The starting design was a 70-residue minibinder with two helices joined by a short loop, modelled against an OmpA family protein from Aromatoleum sp. (possibly just one domain of it).

Target: MKGLSGSGDIALQVRDDGALQLLLPGADAFSRGAEEPKASLRDALDRIAAVLAPMTATDVQIFGHTDSMASELHNLQLSIRRAEKVAEYLRSRGVALSRLRADGKGESEPIADNRTEEGRAKNRRVEIIVRPLVR

Starting binder: SAREELRRHLERMRDLEEFFRGLKELARELYGDDPERYERTYRRIEEEEEYVRRRNRERLERILRRIEEE

The two are predicted to dock like this:
């Protein structure tokens, strides 16, 4: 079975509470210890922003995540900065600032084994949650 | 007042329609070249939309009964 090309590695799931979850794969999203998105992540964000920008009645929350290779405090701070950089990028592509919230989870929510580089690369990721605004 | 509640409910329903339309568009943008993944994601979006529509219908009926009682 062949995988599909492009930024098709983005995982999209509709949550039980009706929110949309976008999981952006970490393998090529950030260099180790870096907060700036790589080109592959920026390409995915361009496609996401094109759809999200006109959906003006939505809240967009961004969570950064790290592997476990640095201190807990460092990882929390790095994850927040990663989320902030993603939010800034989405804003530059037309998503209104008032809709964007950036948070960090540090190393606290691994999705793969931190004892292998393959697992750590998966843990270095960004999660985007899109919700309708409820007034 | 119940009439103000009705107006807010109708606005919310419109916003939710736009939200689910946007989710379907995002699924096409991300998965348009993967038919199986696209169909599965699209169906999941429709299931959630139907659930929300049913819940909102029940709320609408309660609001309308209150207006009738005024």
């Amino acid at each position: 079975m062949k995988g599909l090309s492009g930024s098709g590695d983005i995982a999209l799931q509709v949550r039980d509470d009706g929110a949309l979850q976008l999981l952006l794969p970490g393998a090529d999203a950030f260099s180790r210890g870096a907060e700036e998105p790589k080109a592959s992540l920026r390409d995915a964000l361009d496609r996401i922003a094109a759809v999200l920008a006109p959906m003006t009645a939505t809240d967009v929350q961004i969570f950064g995540h790290t592997d476990s290779m640095a201190s807990e405090l460092h990882n929390l701070q790095l994850s927040i900065r990663r989320a902030e950089k993603v939010a800034e990028y989405l804003r530059s592509r037309g998503v209104a600032l008032s809709r964007l919230r950036a948070d960090g989870k540090g190393e606290s929510e691994p999705i793969a084994d931190n004892r292998t580089e393959e697992g750590r690369a998966k843990n270095r990721r960004v999660e985007i949650i899109v919700r309708p605004l409820v007034r | 007042s119940a009439r103000e509640e009705l107006r807010r409910h109708l606005e919310r329903m419109r916003d939710l329609e736009e939200f689910f339309r946007g989710l379907k568009e995002l699924a096409r943008e991300l998965y348009g070249d993967d038919p199986e993944r696209y169909e599965r994601t699209y169906r999941r979006i429709e299931e959630e939309e139907e659930y929300v529509r049913r819940r909102n219908r029940e709320r609408l009926e309660r609001i309308l009964r209150r207006i009738e009682e005024e």

Helix 1 made most of the contact. Its Phe19 sat among the target's Met55, Thr58, Val130, Arg131 and Pro132, while its Leu23, Leu26 and Leu30 met aliphatic side chains. Further along, binder Glu29 formed a salt bridge with target Arg47, and Tyr31 hydrogen-bonded to the backbone of target Ile10 and Leu12. Helix 2 lay against target Leu12, Val14 and Gly18. All structures and binding effects here were computed, and none was observed experimentally.

In round 1, L23A appeared to improve predicted binding greatly. Binder residue 23, on helix 1, touched target Leu20 both as leucine and as alanine. With the smaller side chain, the binder's Phe19 also reached Leu20 and its Leu30 reached target Leu12, although Arg44 lost a hydrogen bond to the backbone of target Val14. The leucine had probably been propping the surfaces apart. This variant became the working design.

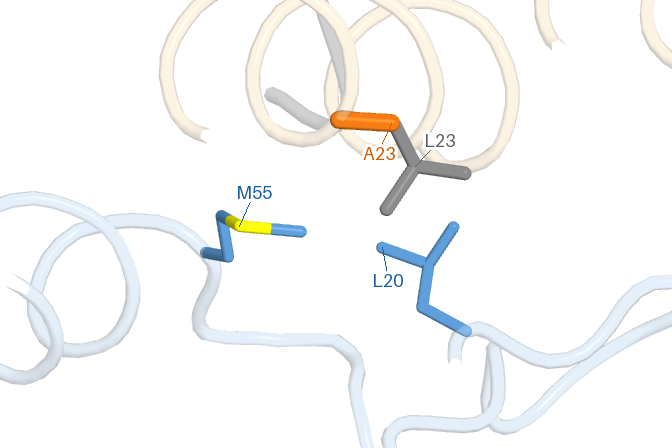
L23A beside target Leu20 and Met55, with the old side chain gray, the new one orange and target residues blue. Only one of the repeated predictions is pictured each time, with dashes for its possible hydrogen bonds; a bond that most other predictions lack is treated as absent in the text.

With R12G and F19Y in round 2, both on helix 1, predicted affinity increased. Tyr19 kept the phenylalanine's contacts and added hydrogen bonds to the backbone of target Gly18, Leu20 and Val130. Gly12 only grazed target Val134, where the arginine had rested. A hydroxyl that finds backbone partners while its ring stays in a hydrophobic site is a plausible source of the gain, but neither mutation was tested alone. Both were carried forward.

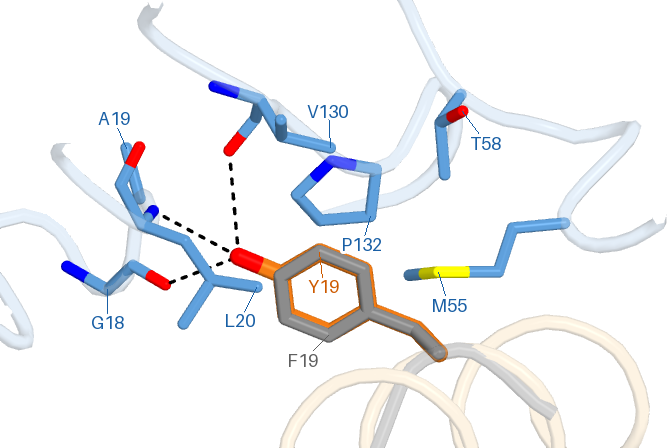
F19Y among target Gly18, Leu20, Met55, Thr58, Val130 and Pro132.

For round 3, the model suggested that L30F with Y31L left recognition of the target about the same. At this end of helix 1, Phe30 kept target Ile10 and traded Leu12 for Arg47 and Ile48. Leu31 still touched target Leu12 but lacked the tyrosine's hydrogen bonds to the backbone. A gain and a loss may have cancelled, or both changes may have mattered little. The working design stayed as it was.

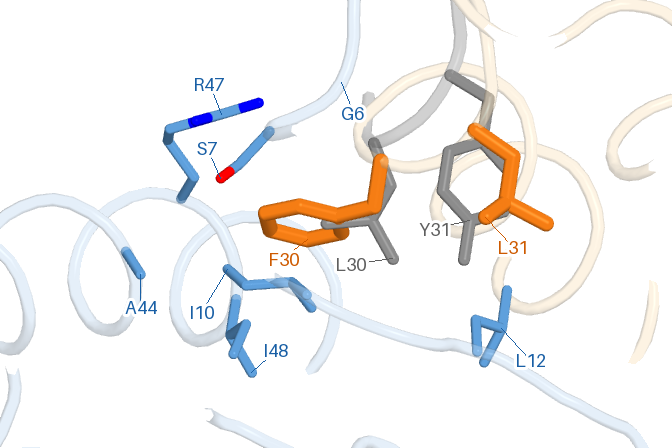
L30F and Y31L near target Ile10, Leu12, Arg47 and Ile48.

The round 4 variant, Y31W with R59K, was predicted to perform worse than the working design. Trp31 lay against target Ala11 and Leu12 and kept the hydrogen bond to Ile10, but lost the one to Leu12. On helix 2, Lys59 gave up the arginine's faint contact with target Arg135. The bulky indole may have fitted poorly at the edge of the strand, though the pairing left the cause open. Neither mutation was kept.

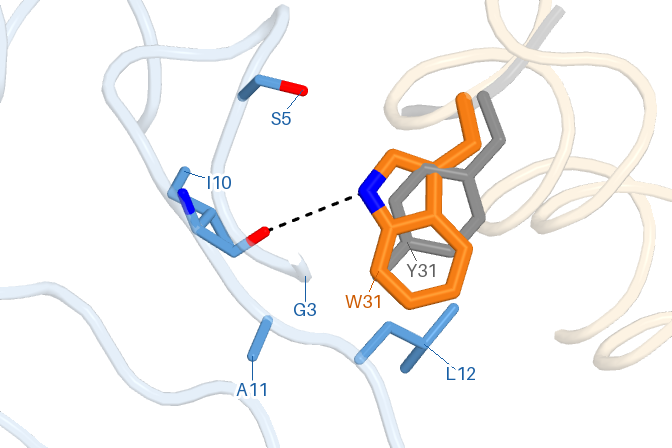
Y31W beside target Ile10, Ala11 and Leu12.

Round 5 tried R37K, which came out likely on par with the working design in the model. Arg37, on binder helix 2, had only brushed target Ile10 and Ala11, and the lysine made no lasting contact. Exchanging positive residues at the rim put little at stake, and the mutation was set aside.

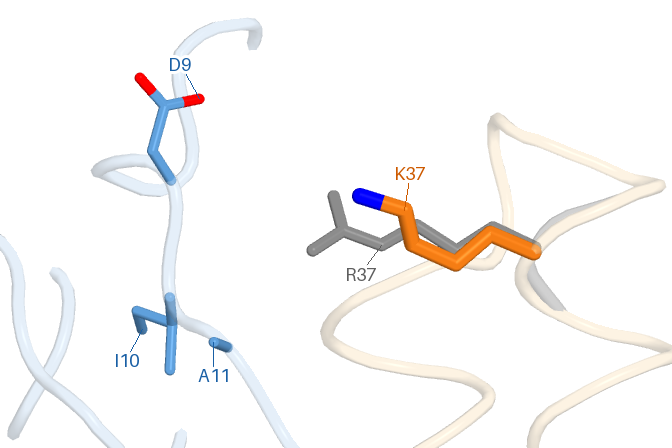
R37K near target Asp9, Ile10 and Ala11.

In round 6, Y31L with E48Y appeared to have no real effect on predicted binding. Leu31 again gave up the tyrosine's hydrogen bonds. On helix 2, Tyr48 kept target Gly18, let go of Val14, and leaned on Asp17 while hydrogen-bonding to its backbone. Leucine at 31 had now been tolerated twice, suggesting that those lost bonds were dispensable or easily offset. The working design was unchanged.

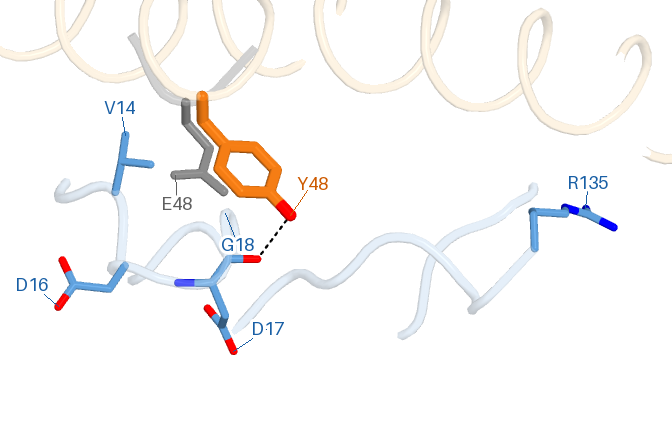
E48Y near target Val14, Asp16, Asp17 and Gly18.

With A23L and R55T in round 7, affinity was expected to decrease. The restored Leu23 touched target Leu20, but binder Tyr19 lost its nonpolar contact with that residue, mirroring round 1. On helix 2, Thr55 lost the arginine's hydrogen bond to the backbone of target Arg135. The result fitted the idea of crowding at position 23, although the missing bond could also have contributed. Both mutations were dropped.

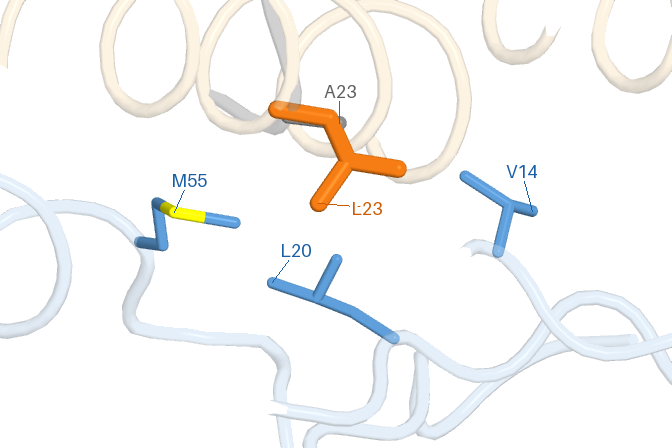
A23L beside target Val14, Leu20 and Met55.

In round 8, the model suggested that L30D with E48I severely hindered recognition. Asp30 left target Ile10, touched Ala11 and Leu12, and hydrogen-bonded to the Leu12 backbone, while Ile48 retained only target Gly18. The whole binder shifted, breaking its hydrogen bonds from Tyr19 to target Leu20, Glu29 to Arg47, and Tyr31 to Ile10. Putting a carboxylate among nonpolar side chains carries a steep desolvation cost, so Asp30 was the likelier culprit, though it was not isolated. The pair was discarded.

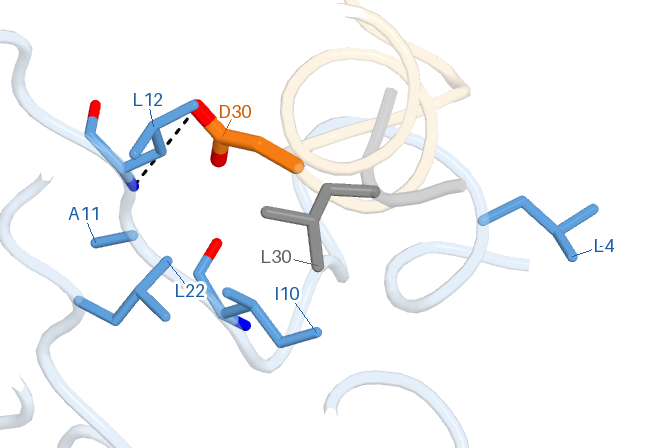
L30D among target Leu4, Ile10, Ala11, Leu12 and Leu22.

Round 9 combined E25R with Y31W, and the variant performed worse than the working design in the prediction. Arg25, on helix 1, lay against target Val51 as the glutamate had. Trp31 again added target Ala11 and lost the hydrogen bond to Leu12. Two setbacks with different partners cast suspicion on tryptophan. Since leucine had lost that same bond without evident harm, size or shape seemed the better explanation. Neither change was retained.

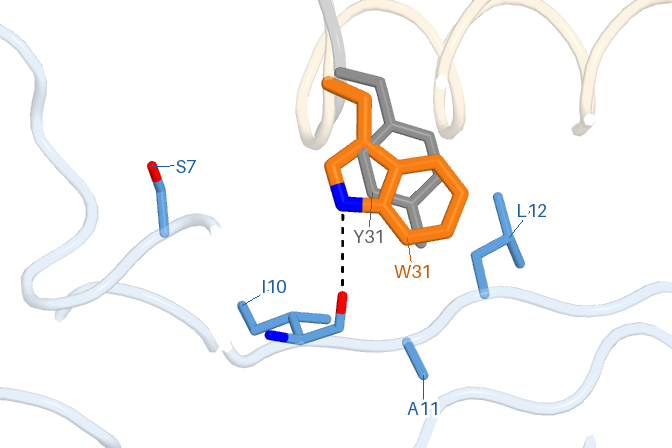
Y31W near target Ser7, Ile10, Ala11 and Leu12.

Round 10's E29Q was computed to bind about as tightly as the working design. Binder Glu29 had rested against target Arg47, with a salt bridge and a hydrogen bond through its own backbone, whereas Gln29 only skimmed Arg47 and Val51. The ion pair evidently added little, as is common when water competes for both charges. Glutamate stayed.

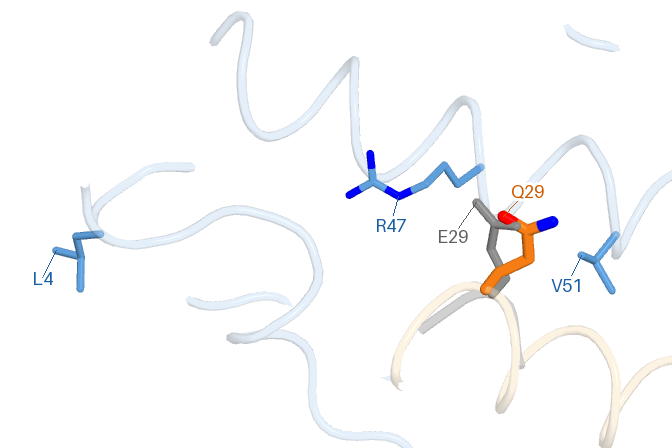
E29Q near target Leu4, Arg47 and Val51.

In round 11, E29F appeared to make no difference to predicted binding. The ring lay against target Leu4 and Arg47, replacing the glutamate's polar interactions with nonpolar contact. With charged, neutral and aromatic residues all faring alike, binder position 29 looked permissive. The working design again kept Glu29.

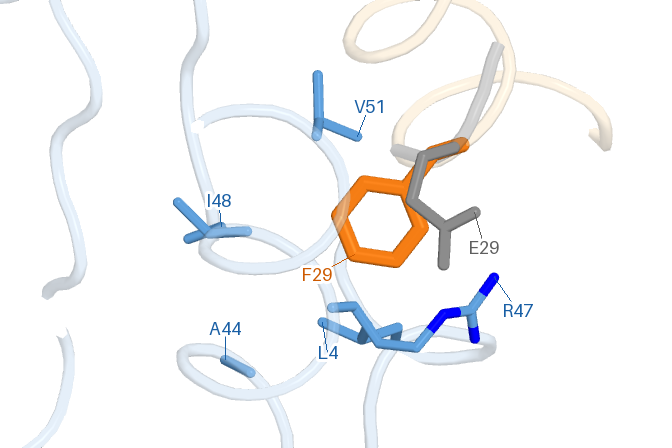
E29F near target Leu4, Arg47, Ile48 and Val51.

With L26R and D33N in round 12, predicted affinity fell sharply. The model could no longer place the binder reliably, so there were no new contacts to interpret. Leu26, on helix 1, had rested on target Val51 in a hydrophobic neighbourhood, while Asp33 in the binder's loop had no persistent partner. Forcing a long, charged side chain into that patch was the more plausible cause, though the mutations were not separated. Both were rejected.

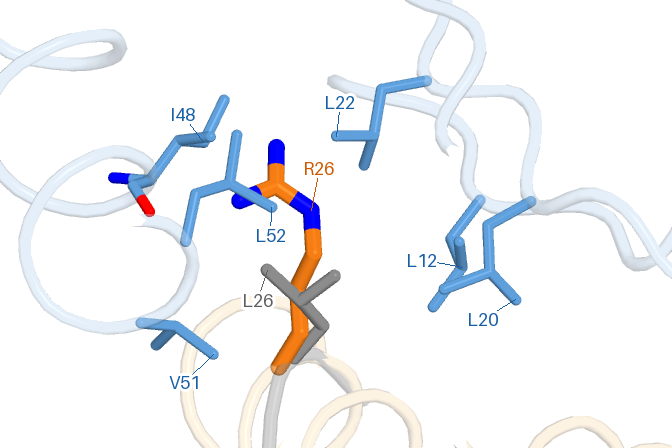
L26R, laid onto the earlier design's pose, among target Leu12, Leu20, Leu22, Ile48, Val51 and Leu52.

For round 13, the model suggested that E18Q with L30F enhanced recognition. On helix 1, Glu18 had made no lasting contact, but Gln18 touched target Met55 and hydrogen-bonded to the backbone of Pro54. Its amide can donate a hydrogen bond, which a carboxylate cannot. Phe30 kept the leucine's contacts with target Ile10 and Leu12 and added Leu4, Ala11, Leu22 and Ile48, while its backbone bonded to Leu4 and Ser5.

The binder's Glu29, Tyr31 and Asp33 also engaged the target's N-terminal stretch, although Tyr31 lost its bond to target Ile10. Phe30 had not shown this arrangement alongside Leu31 in round 3, so its effect may have depended on context, and the credit could not be divided between it and Gln18. This pair entered the working design.

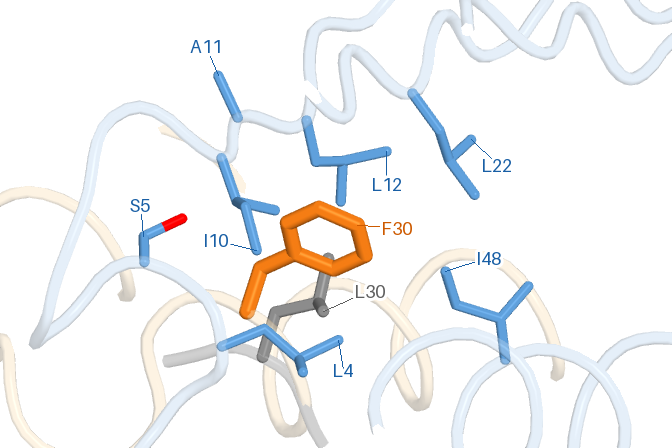
L30F among target Leu4, Ser5, Ile10, Ala11, Leu12, Leu22 and Ile48.

In round 14, the E11Q and E48Y variant was predicted to perform on par with the new working design. Binder position 11, on helix 1, stayed clear of the target with either residue. Tyr48 kept the glutamate's contact with target Gly18 and again added Asp17 and a hydrogen bond to its backbone. The extra contact brought no evident benefit, and neither mutation was adopted.

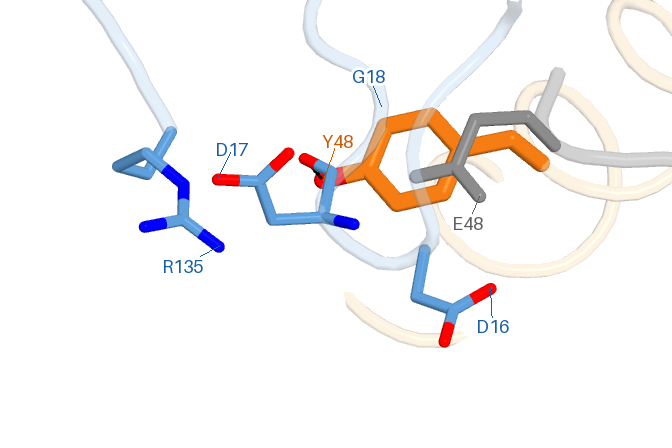
E48Y near target Asp16, Asp17, Gly18 and Arg135.

Round 15 tested E48Y alone, and its modelled binding was likewise about level with the working design's. The tyrosine made the same contacts with target Asp17 and Gly18. A hydrogen bond to this loop may simply have replaced one with water, for no net gain. Binder Glu48 remained.

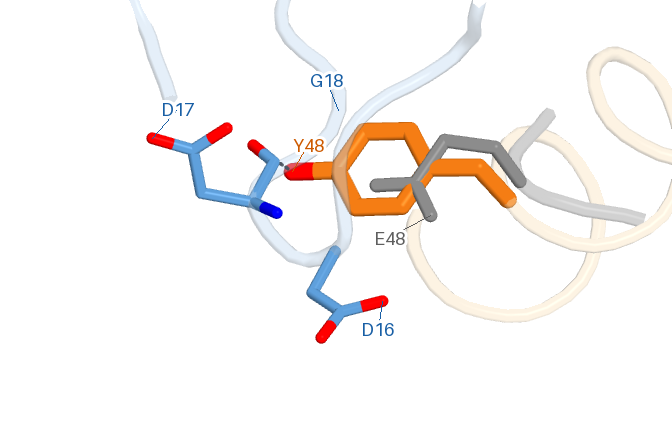
E48Y beside target Asp16, Asp17 and Gly18.

In round 16, D15P with A27S appeared to impair predicted binding. Pro15 touched target Ala57 as the aspartate had, and Ser27, like the alanine, only grazed target Leu12. However, binder Gln18 lost its hold on target Pro54 and Met55. Proline lacks the backbone NH that a helix relies on and may have distorted helix 1 a turn before Gln18, though a cost from the serine could not be excluded. The pair was not kept.

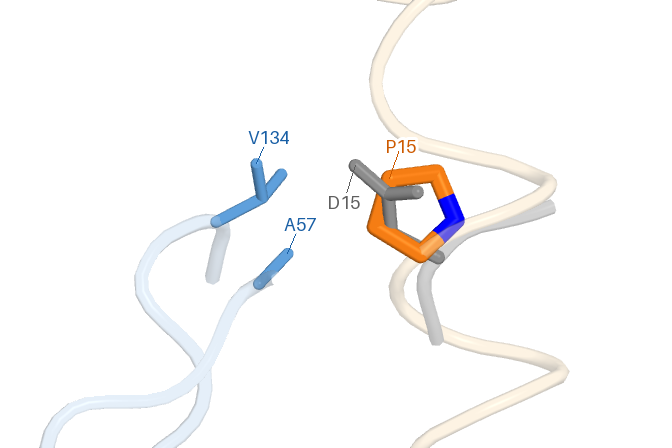
D15P near target Ala57 and Val134.

With E48Y and Y51R in round 17, affinity was expected to stay put. Tyr48 again reached target Asp17, and Arg51 on helix 2 hydrogen-bonded to the backbone of target Asp16, where Tyr51 had lacked a regular partner. Binder Arg44 gained a salt bridge to Asp16, while Tyr19 lost its bond to target Leu20. More polar contact with this acidic loop again gave no net advantage, and the working design stood.

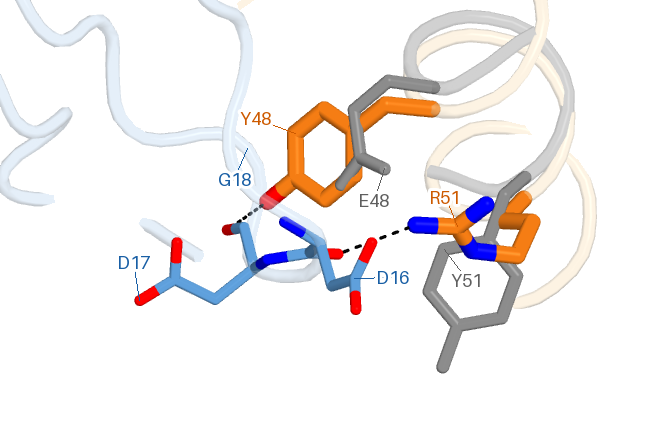
E48Y and Y51R beside target Asp16, Asp17 and Gly18.

In round 18, the model suggested that R44M hindered recognition. Met44, on helix 2, preserved the contact with target Val14 but lost the arginine's hydrogen bond to the backbone of Arg15. Binder Phe30 also lost its backbone bond to target Leu4, and Tyr31 its contact with Ser5. Arginine probably suited this spot because its stem covered the valine while its tip bonded to the strand. The mutation was dropped.

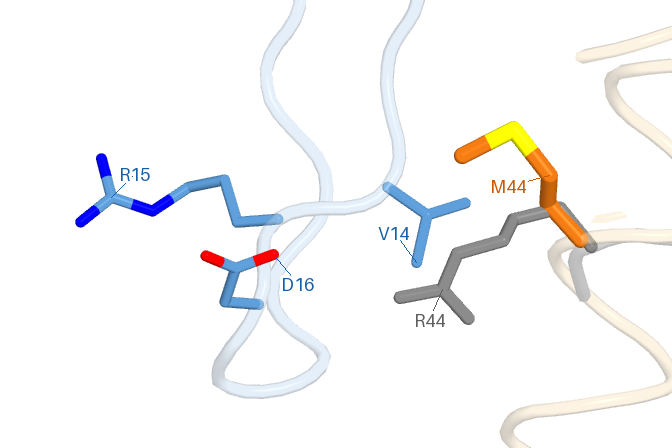
R44M beside target Val14, Arg15 and Asp16.

The best design overall was the one from round 13, carrying R12G, E18Q, F19Y, L23A and L30F. It had a confidently modelled interface and was predicted to bind far better than the start.

Final binder: SAREELRRHLEGMRDLEQYFRGAKELAREFYGDDPERYERTYRRIEEEEEYVRRRNRERLERILRRIEEE

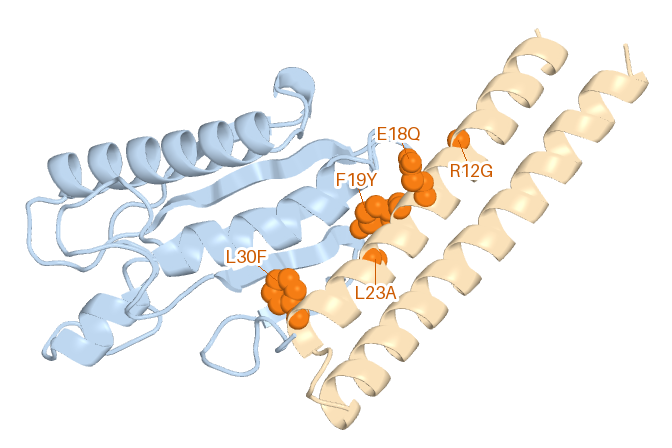
The final complex, with the target pale blue, the binder pale orange and the side chains that differ from the start as orange spheres.

For this target, the predictions favor a helix that sits close against the hydrophobic surface, with a small residue at binder position 23 over target Leu20. The best design flanked it with Tyr19, whose ring lay among target Met55, Val130 and Pro132 while its hydroxyl could reach backbone, and with nonpolar Leu26 against target Val51. It also used Phe30 in the cluster around target Leu4, Ile10, Leu12 and Ile48, and the Gln18 amide near target Pro54, though the evidence for these four residues came from paired mutations. On helix 2, the predictions favor Arg44, with both nonpolar reach and a hydrogen-bonding tip.

The clearest thing to avoid is leucine-sized bulk at binder position 23. Paired mutations also argue against charge at 26 or 30, tryptophan at 31 and proline at 15. Positions 29 and 37 tolerated the changes tried, and extra bonds from 48 and 51 to the target's acidic loop brought no predicted gain.